Replacements in a nanobody directed at a DUF2267 domain-containing protein from Cyanophyceae

Target sequence: MVKLFNSRSLASRQTAEKSIRATFEVLANRMYGDEAKDLAAQIPEELGQYLRGHEGENGTYMSLDEFYSAIADKAGIEVTEARDQVRAIFAVIEEAVTPGQFNHLRTNLSDEYAELFPARGAASGR

Starting nanobody, numbered sequentially like the target: QVQLVESGGALVQPGGSLRLSCAASGFTNIIYLMRWYRQAPGKEREWVAGMLSGVDVTSYEDSVKGRFTISRDDARNTVYLQMNSLKPEDTAVYYCNVYLGRDYWGQGTQVTVSS

Folding the sequences together gives this model.
């Protein structure tokens, strides 16, 4: 058994949790209406927990670049890393929710965020 | 450079079990999506299971739920697919995939379920 790697993985897990939290908190602020609540109902609790508690703080306009920058700042990571992480997280969202819910999210975020909603292909693998 | 190396494919009898491994390296990202796909002869490649790094989030295609389990050994940077109660329709080449804003693929490992 390799306790040393587990110690590194624990630190990596704490860093990963910070990044995931930052992503969903910023996403909750960006989304309009009840979208955060609807999304949280369909994704795993490990992710959905970070969408809750932002009532009254949502609906803040952000361009996609501002979205990535806000996440990078909150997570303490580079913007390019934030972009890659957000793409991975949105792929998980797509796997977890109905196609209708995913399309509703796309519409809620507008065409500016189109790169997070690629036409069916490699991103989701479905 | 991202490297994915699958192993563990074999010939097994219906009802048997098999564990596939995917050793992943060549990236430093903490958040990424690891997935297993499979492709039977004459069919399109299909998604089987996925796991988000850094948290305990996994997902499965309906036909494998309850039979297949994706897991990770952080010490070895290896992802596993435990396949139980194997059926002839599980016969396929199984591919490891890592998604880091784009897809990276392994070479595949053959699983054959036949009596």
């Amino acid at each position: 058994m390799v306790k040393l790697f587990n110690s590194r993985s624990l630190a990596s897990r704490q860093t990963a949790e910070k990044s995931i939290r930052a992503t969903f908190e910023v996403l909750a602020n960006r989304m309009y209406g009840d979208e955060a609540k609807d999304l949280a109902a369909q994704i795993p609790e490990e992710l959905g927990q970070y969408l809750r508690g932002h009532e009254g703080e949502n609906g803040t306009y952000m361009s996609l670049d501002e979205f990535y920058s806000a996440i990078a700042d909150k997570a303490g990571i580079e913007v390019t890393e934030a972009r890659d992480q957000v793409r991975a997280i949105f792929a998980v969202i797509e796997e977890a929710v109905t196609p209708g819910q995913f399309n509703h999210l796309r519409t809620n975020l507008s065409d500016e965020y189109a790169e997070l909603f690629p036409a069916r292909g490699a991103a989701s693998g479905r | 450079q991202v490297q994915l190396v699958e192993s563990g494919g074999a010939l097994v009898q219906p009802g048997g079990s098999l564990r596939l491994s995917c050793a992943a390296s060549g990236f430093t990202n903490i958040i990424y999506l690891m997935r297993w796909y499979r492709q039977a002869p004459g069919k399109e490649r299909e998604w089987v299971a996925g796991m988000l790094s850094g948290v305990d989030v996994t997902s499965y295609e309906d036909s494998v739920k309850g039979r297949f389990t994706i897991s990770r050994d952080d010490a070895r940077n290896t992802v596993y697919l435990q396949m139980n109660s194997l059926k002839p329709e599980d016969t396929a080449v199984y591919y490891c995939n890592v998604y880091l804003g784009r897809d990276y693929w392994g070479q595949g490992t053959q699983v054959t379920v036949s009596s």

All structures and binding outcomes here were predicted by computation, and none was measured in an assay.

Trial 1. I30Y was a predicted downgrade to binding relative to the starting design, the first reference. In the binder's CDR1, I30 had rested against the target's helical T15 and A16. Tyrosine kept T15 but exchanged A16 for S12, and binder D56 lost its salt bridge to target R13. The ring may have been too bulky to settle beside A16. I30 stayed.

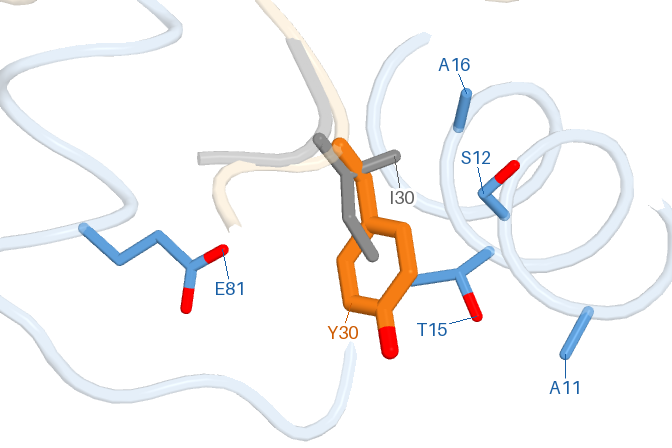
I30Y near target S12, T15 and A16, with the old side chain gray, the new one orange and target residues blue. Each close-up shows one of several predicted models, with close polar atoms joined by dashes; some don't hold up in repeat predictions, and the text doesn't count them.

Trial 2. With Y99L in the sequence, predicted affinity was higher. The CDR3 tyrosine had lain across target R87, A88 and A91, whereas leucine contacted only A88. The binder repositioned: its W47 gained a hydrogen bond to target E95, its N77 met target F5, and its R72 approached the similarly positive target R8. A smaller nonpolar side chain may have allowed better seating overall. Y99L became the reference.

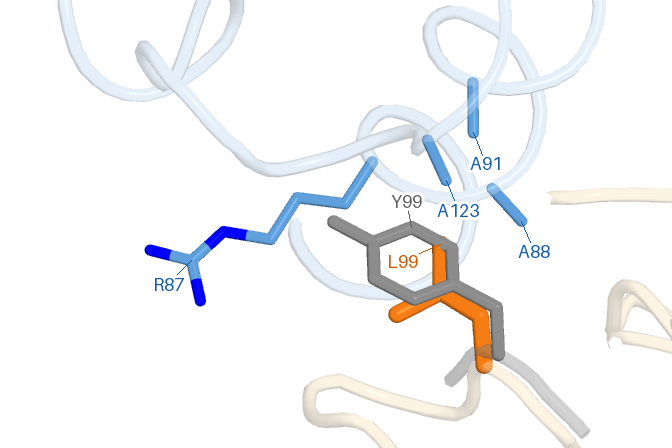
Y99L with target R87, A88 and A91.

Trial 3. The modeled complex suggested that F27T left binding about the same as in the reference. In CDR1, F27 had leaned on target F5, while threonine found no lasting partner. As the binder moved, its N29 met target E81 and its R72 drew away from target R8, but its N77 and L99 lost target F5 and A88. These changes may have offset one another. F27 was kept.

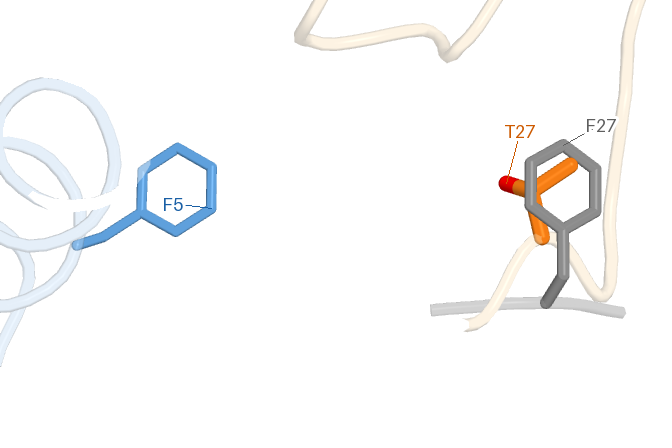
F27T with target F5.

Trial 4. Modeling suggested that the binder lost affinity upon D56F. In the reference, this CDR2 aspartate formed a salt bridge with target R8. Phenylalanine lay against target R13 instead, and in the altered placement binder N77 left target F5 and binder R72 left target R8. An acid probably suited this arginine-bearing patch better than a neutral ring. D56 stayed.

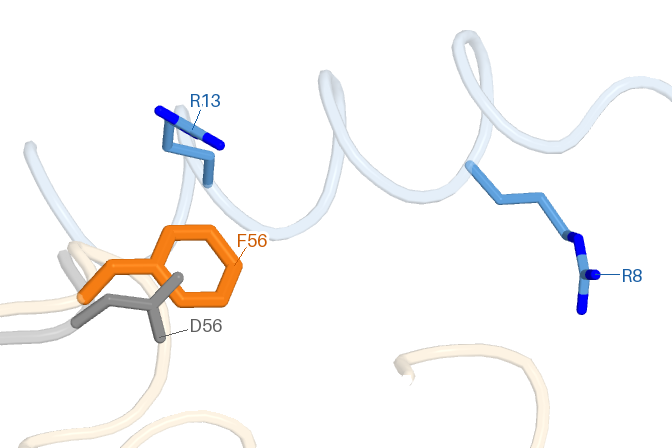
D56F with target R8 and R13.

Trial 5. I31R amounted to a large predicted downgrade. The CDR1 isoleucine had nestled among target A16, I20 and Q85, but the arginine variant could not be placed reliably on the target, so its contacts were unknown. A long, charged side chain was plausibly a poor match for this largely nonpolar spot. It was not carried forward.

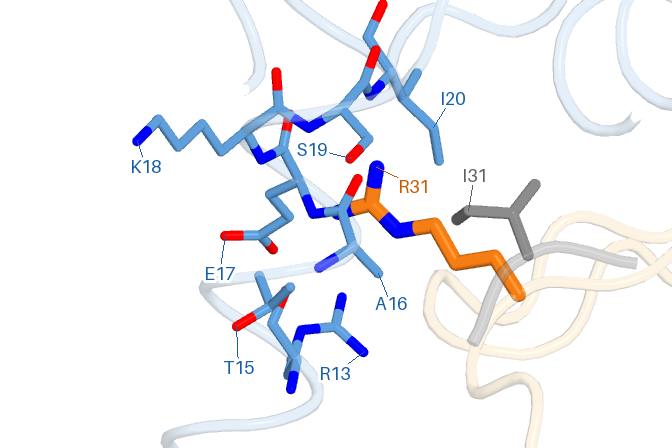
I31R laid onto the reference's pose, near target A16, S19 and I20.

Trial 6. Once T28Y was in place, computed affinity was lower. The CDR1 threonine had only grazed target L4, and tyrosine made no consistent contact. Binder N77 and L99 also lost their respective contacts with target F5 and A88. The added bulk seemed to bring nothing locally while disturbing other positions. T28 was retained.

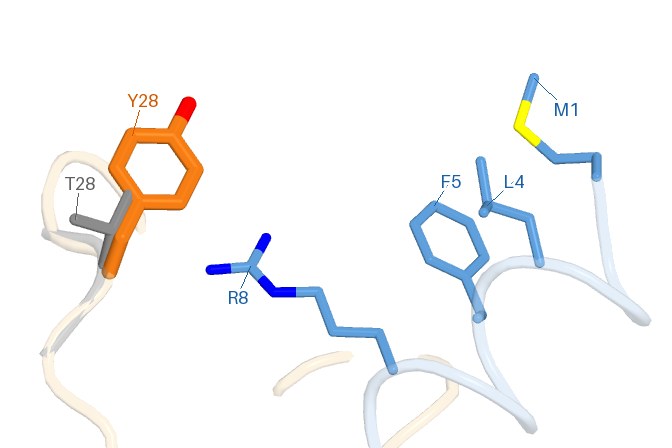
T28Y near target L4 and F5.

Trial 7. The modeled complex indicated that R35N loosened binding greatly. R35, in CDR1, had formed a salt bridge with target E95. The shorter, uncharged asparagine held no persistent contact, the binder moved, and its N77 parted from target F5. The charge pair therefore looked like a major anchor, and R35 stayed.

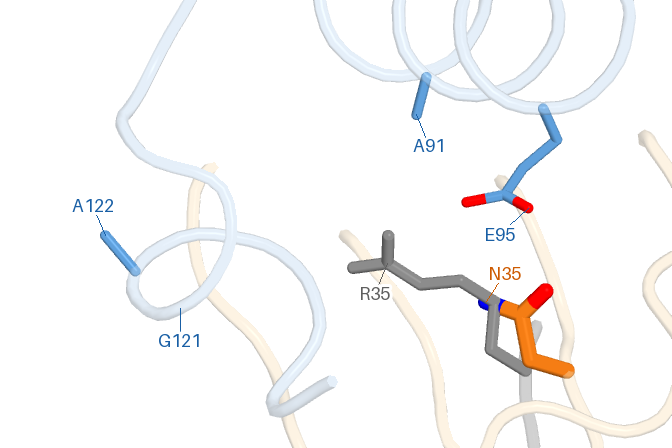
R35N with target A91 and E95.

Trial 8. Upon T28L, the binder was predicted to lose affinity. Leucine did not turn threonine's glancing contact with target L4 into a stable one. Target A88 gained binder L52 but lost binder L99, and binder R72 moved away from target R8. The contacts did not clearly explain the result, although both larger side chains had now fared worse than threonine. The reference was unchanged.

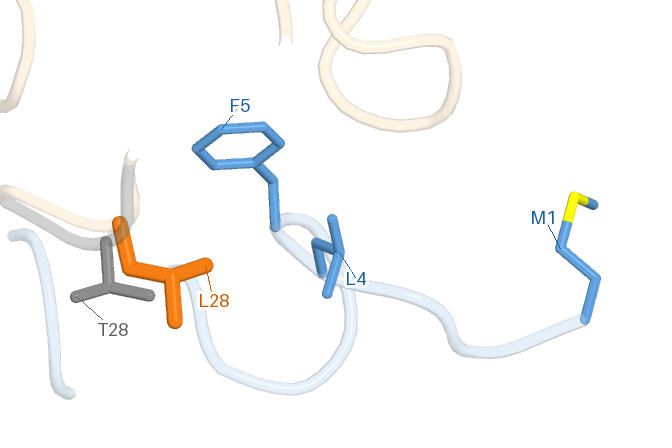
T28L near target M1, L4 and F5.

Trial 9. I30F was a downgrade in predicted binding. In this reference, the CDR1 isoleucine contacted target S12, T15 and A16. Phenylalanine kept the first two but lost A16, and binder R72 no longer sat near target R8. Since tyrosine had also given up A16, the ring's shape seemed a likelier problem than the tyrosine hydroxyl. I30 stayed.

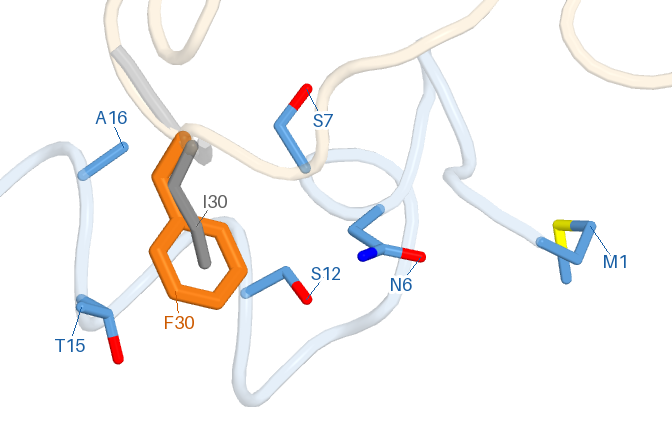
I30F with target S12, T15 and A16.

Trial 10. With G50S added, modeled affinity was higher. The CDR2 glycine had scarcely reached target E95, whereas serine formed a hydrogen bond to it. Binder S59 lost its own bond to E95, so one donor replaced another. Position 50 may have offered the carboxylate better geometry. The reference became Y99L+G50S.

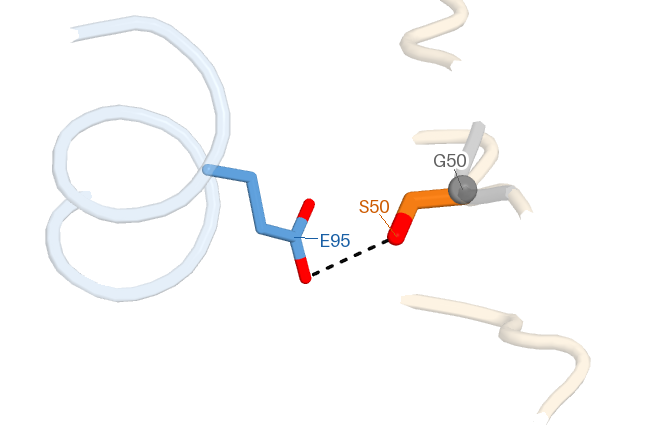
G50S with target E95.

Trial 11. The modeled complex suggested that L99D weakened binding sharply against the reference. Leucine in CDR3 had contacted target A88, and aspartate formed a salt bridge with target R87 instead. The binder changed position, its G101 lost a backbone hydrogen bond to R87, and its S59 regained target E95. The new charge pair apparently could not repay the lost bond and the cost of putting an acid beside a nonpolar helix face. L99 stayed.

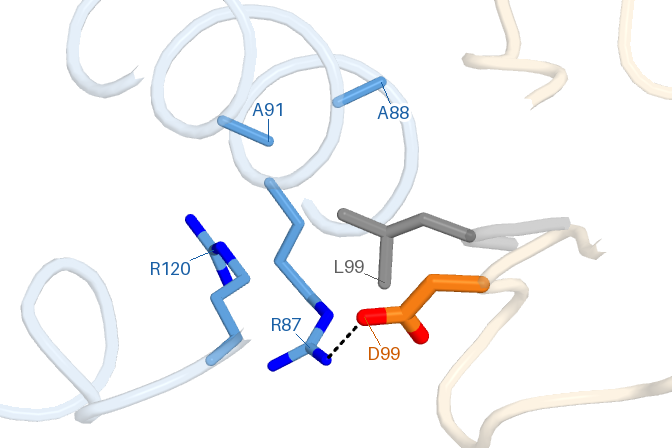
L99D with target R87, A88 and A91.

Trial 12. Modeling suggested that the binder retained about the same affinity upon I31V. Valine preserved all of isoleucine's CDR1 contacts, with target A16, I20 and Q85. Set beside I31R, this implied that the site wanted a compact, nonpolar side chain but could spare one carbon. With no clear gain, I31 was kept.

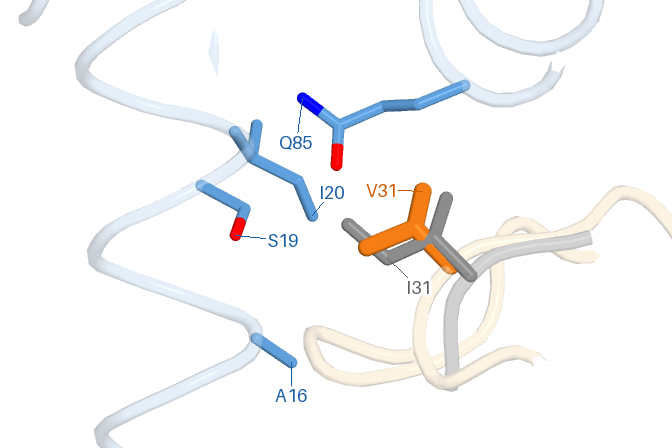
I31V with target A16, I20 and Q85.

Trial 13. V55L counted as a predicted upgrade. The CDR2 valine had reached only target I20, while leucine also lay against R13 and E17 on the same helix. Binder F27 gained target L4 and binder D74 gained target F5 and R8, although binder L99 lost target A88. The extra reach probably let leucine cover the aliphatic stems of the charged residues. The reference became Y99L+G50S+V55L.

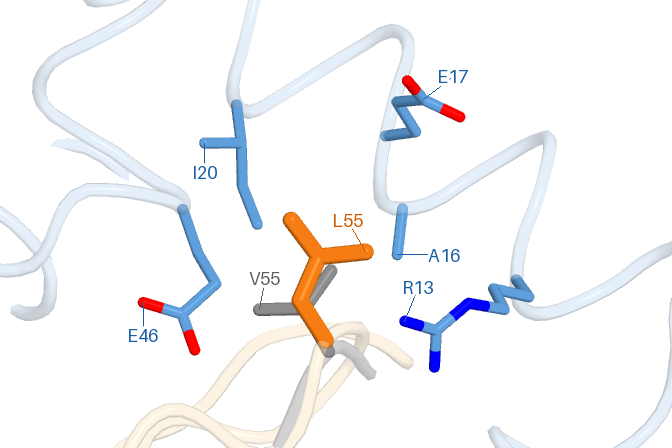
V55L with target R13, E17 and I20.

Trial 14. Once Y32R was introduced, predicted affinity was much lower. The CDR1 tyrosine had hydrogen-bonded to the backbone of target L4 and rested against target F5. Arginine merely brushed target E81, Q85 and A88. The binder moved, its F27 lost target L4, and its R72 and D74 left target R8. Tyrosine's ring and hydroxyl probably helped secure the target's N-terminal loop. Y32 stayed.

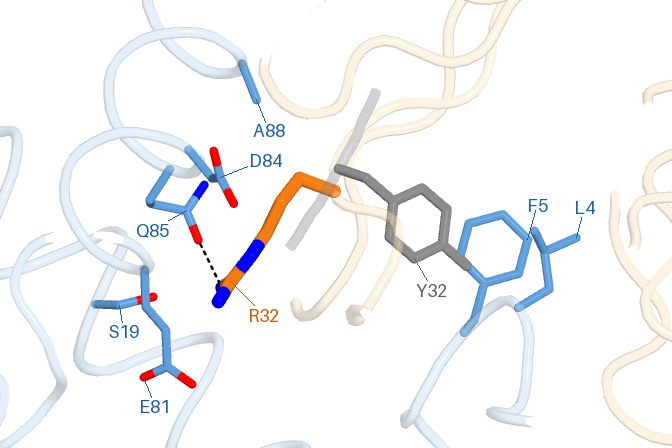
Y32R with target L4, F5, E81, Q85 and A88.

Trial 15. The modeled complex pointed to looser binding with L33A. The CDR1 leucine had covered target A91 and V92, whereas alanine only skimmed A88 and V92. The binder resettled, bringing its L52 onto target A88 and I89 and its L99 onto A88. However, binder Y32 and R72 lost target F5, and binder W47 lost its hydrogen bond to target E95. Alanine seemed too small to fill the space, and L33 was retained.

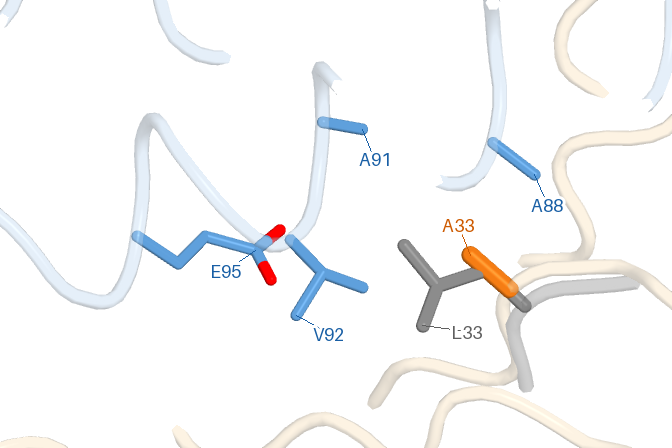
L33A with target A88, A91 and V92.

Trial 16. Modeling suggested that the binder lost much affinity upon L52M. The CDR2 leucine had contacted target V92, and methionine added target I20 and L47. Binder G54 also gained a backbone hydrogen bond to target R13. Yet the binder was displaced, with its F27 leaving target L4 and its Y32 and R72 leaving target F5. The longer side chain may have won local contacts at the expense of the target's N-terminal loop. L52 stayed.

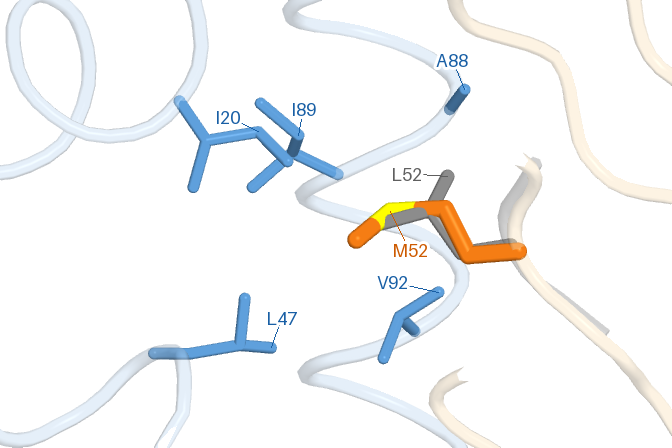
L52M with target I20, L47 and V92.

Trial 17. L55F was a large downgrade in the predictions. Leucine in CDR2 had contacted target R13, E17 and I20, and phenylalanine kept E17 and I20 but traded R13 for E46. Binder V57 lost target E46, binder D74 lost its salt bridge to target R8, and binder R72 also left R8. The site appeared to reward more reach than valine offered without accommodating a rigid ring. L55 was kept.

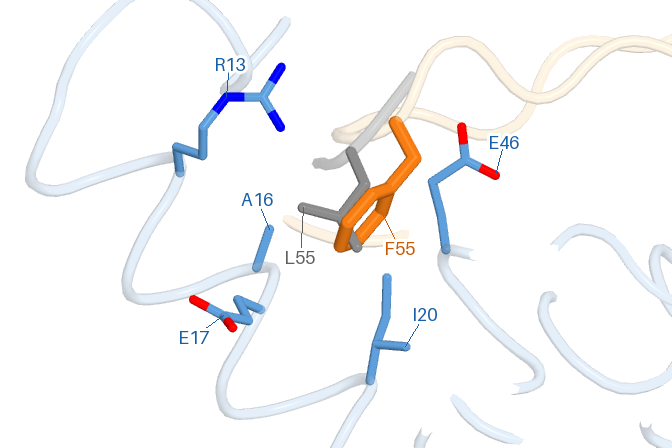
L55F with target R13, E17, I20 and E46.

The best design overall was Y99L+G50S+V55L, predicted to bind far better than the start, with a confidently modeled interface.

Final sequence: QVQLVESGGALVQPGGSLRLSCAASGFTNIIYLMRWYRQAPGKEREWVASMLSGLDVTSYEDSVKGRFTISRDDARNTVYLQMNSLKPEDTAVYYCNVLLGRDYWGQGTQVTVSS

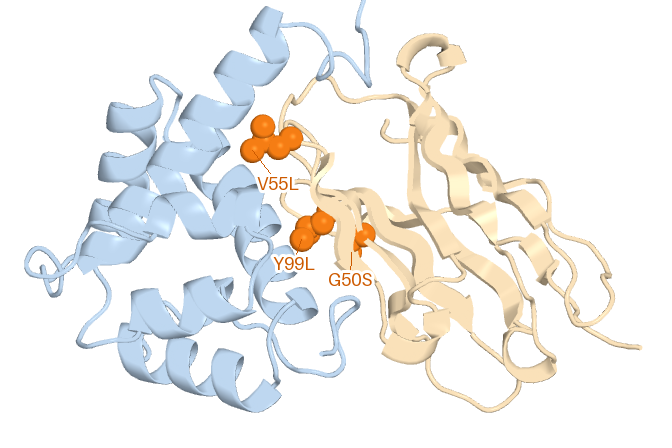
The whole final complex, with the target pale blue, the binder pale orange and side chains that differ from the start as orange spheres.

The predictions favored a binder that surrounded target E95 with polar partners: a positive R35 and hydrogen bonds from S50 and W47. On the target's helices, they favored medium-sized aliphatic side chains. These were binder I30 against T15 and A16, isoleucine or valine at 31 against A16, I20 and Q85, L33 against A91 and V92, L52 against V92, and L55 against R13, E17 and I20. Leucine was also preferred at binder position 99, where it finally rested against target R87, alongside a backbone hydrogen bond from binder G101.

The target's N-terminal loop provided another hold. Binder Y32 engaged target L4 and F5, supported by framework residues including R72, D74 and N77, and D74 paired with target R8. The predictions also preferred aspartate to phenylalanine at binder position 56, while the ring at 27 appeared dispensable when tested.

On the binder, they disfavored aromatic rings at 30 and 55, larger side chains at 28, arginine at 31 or 32, aspartate at 99, methionine at 52, and shortening L33 or R35. A new local contact was no guarantee of better predicted binding, particularly when contacts elsewhere were lost.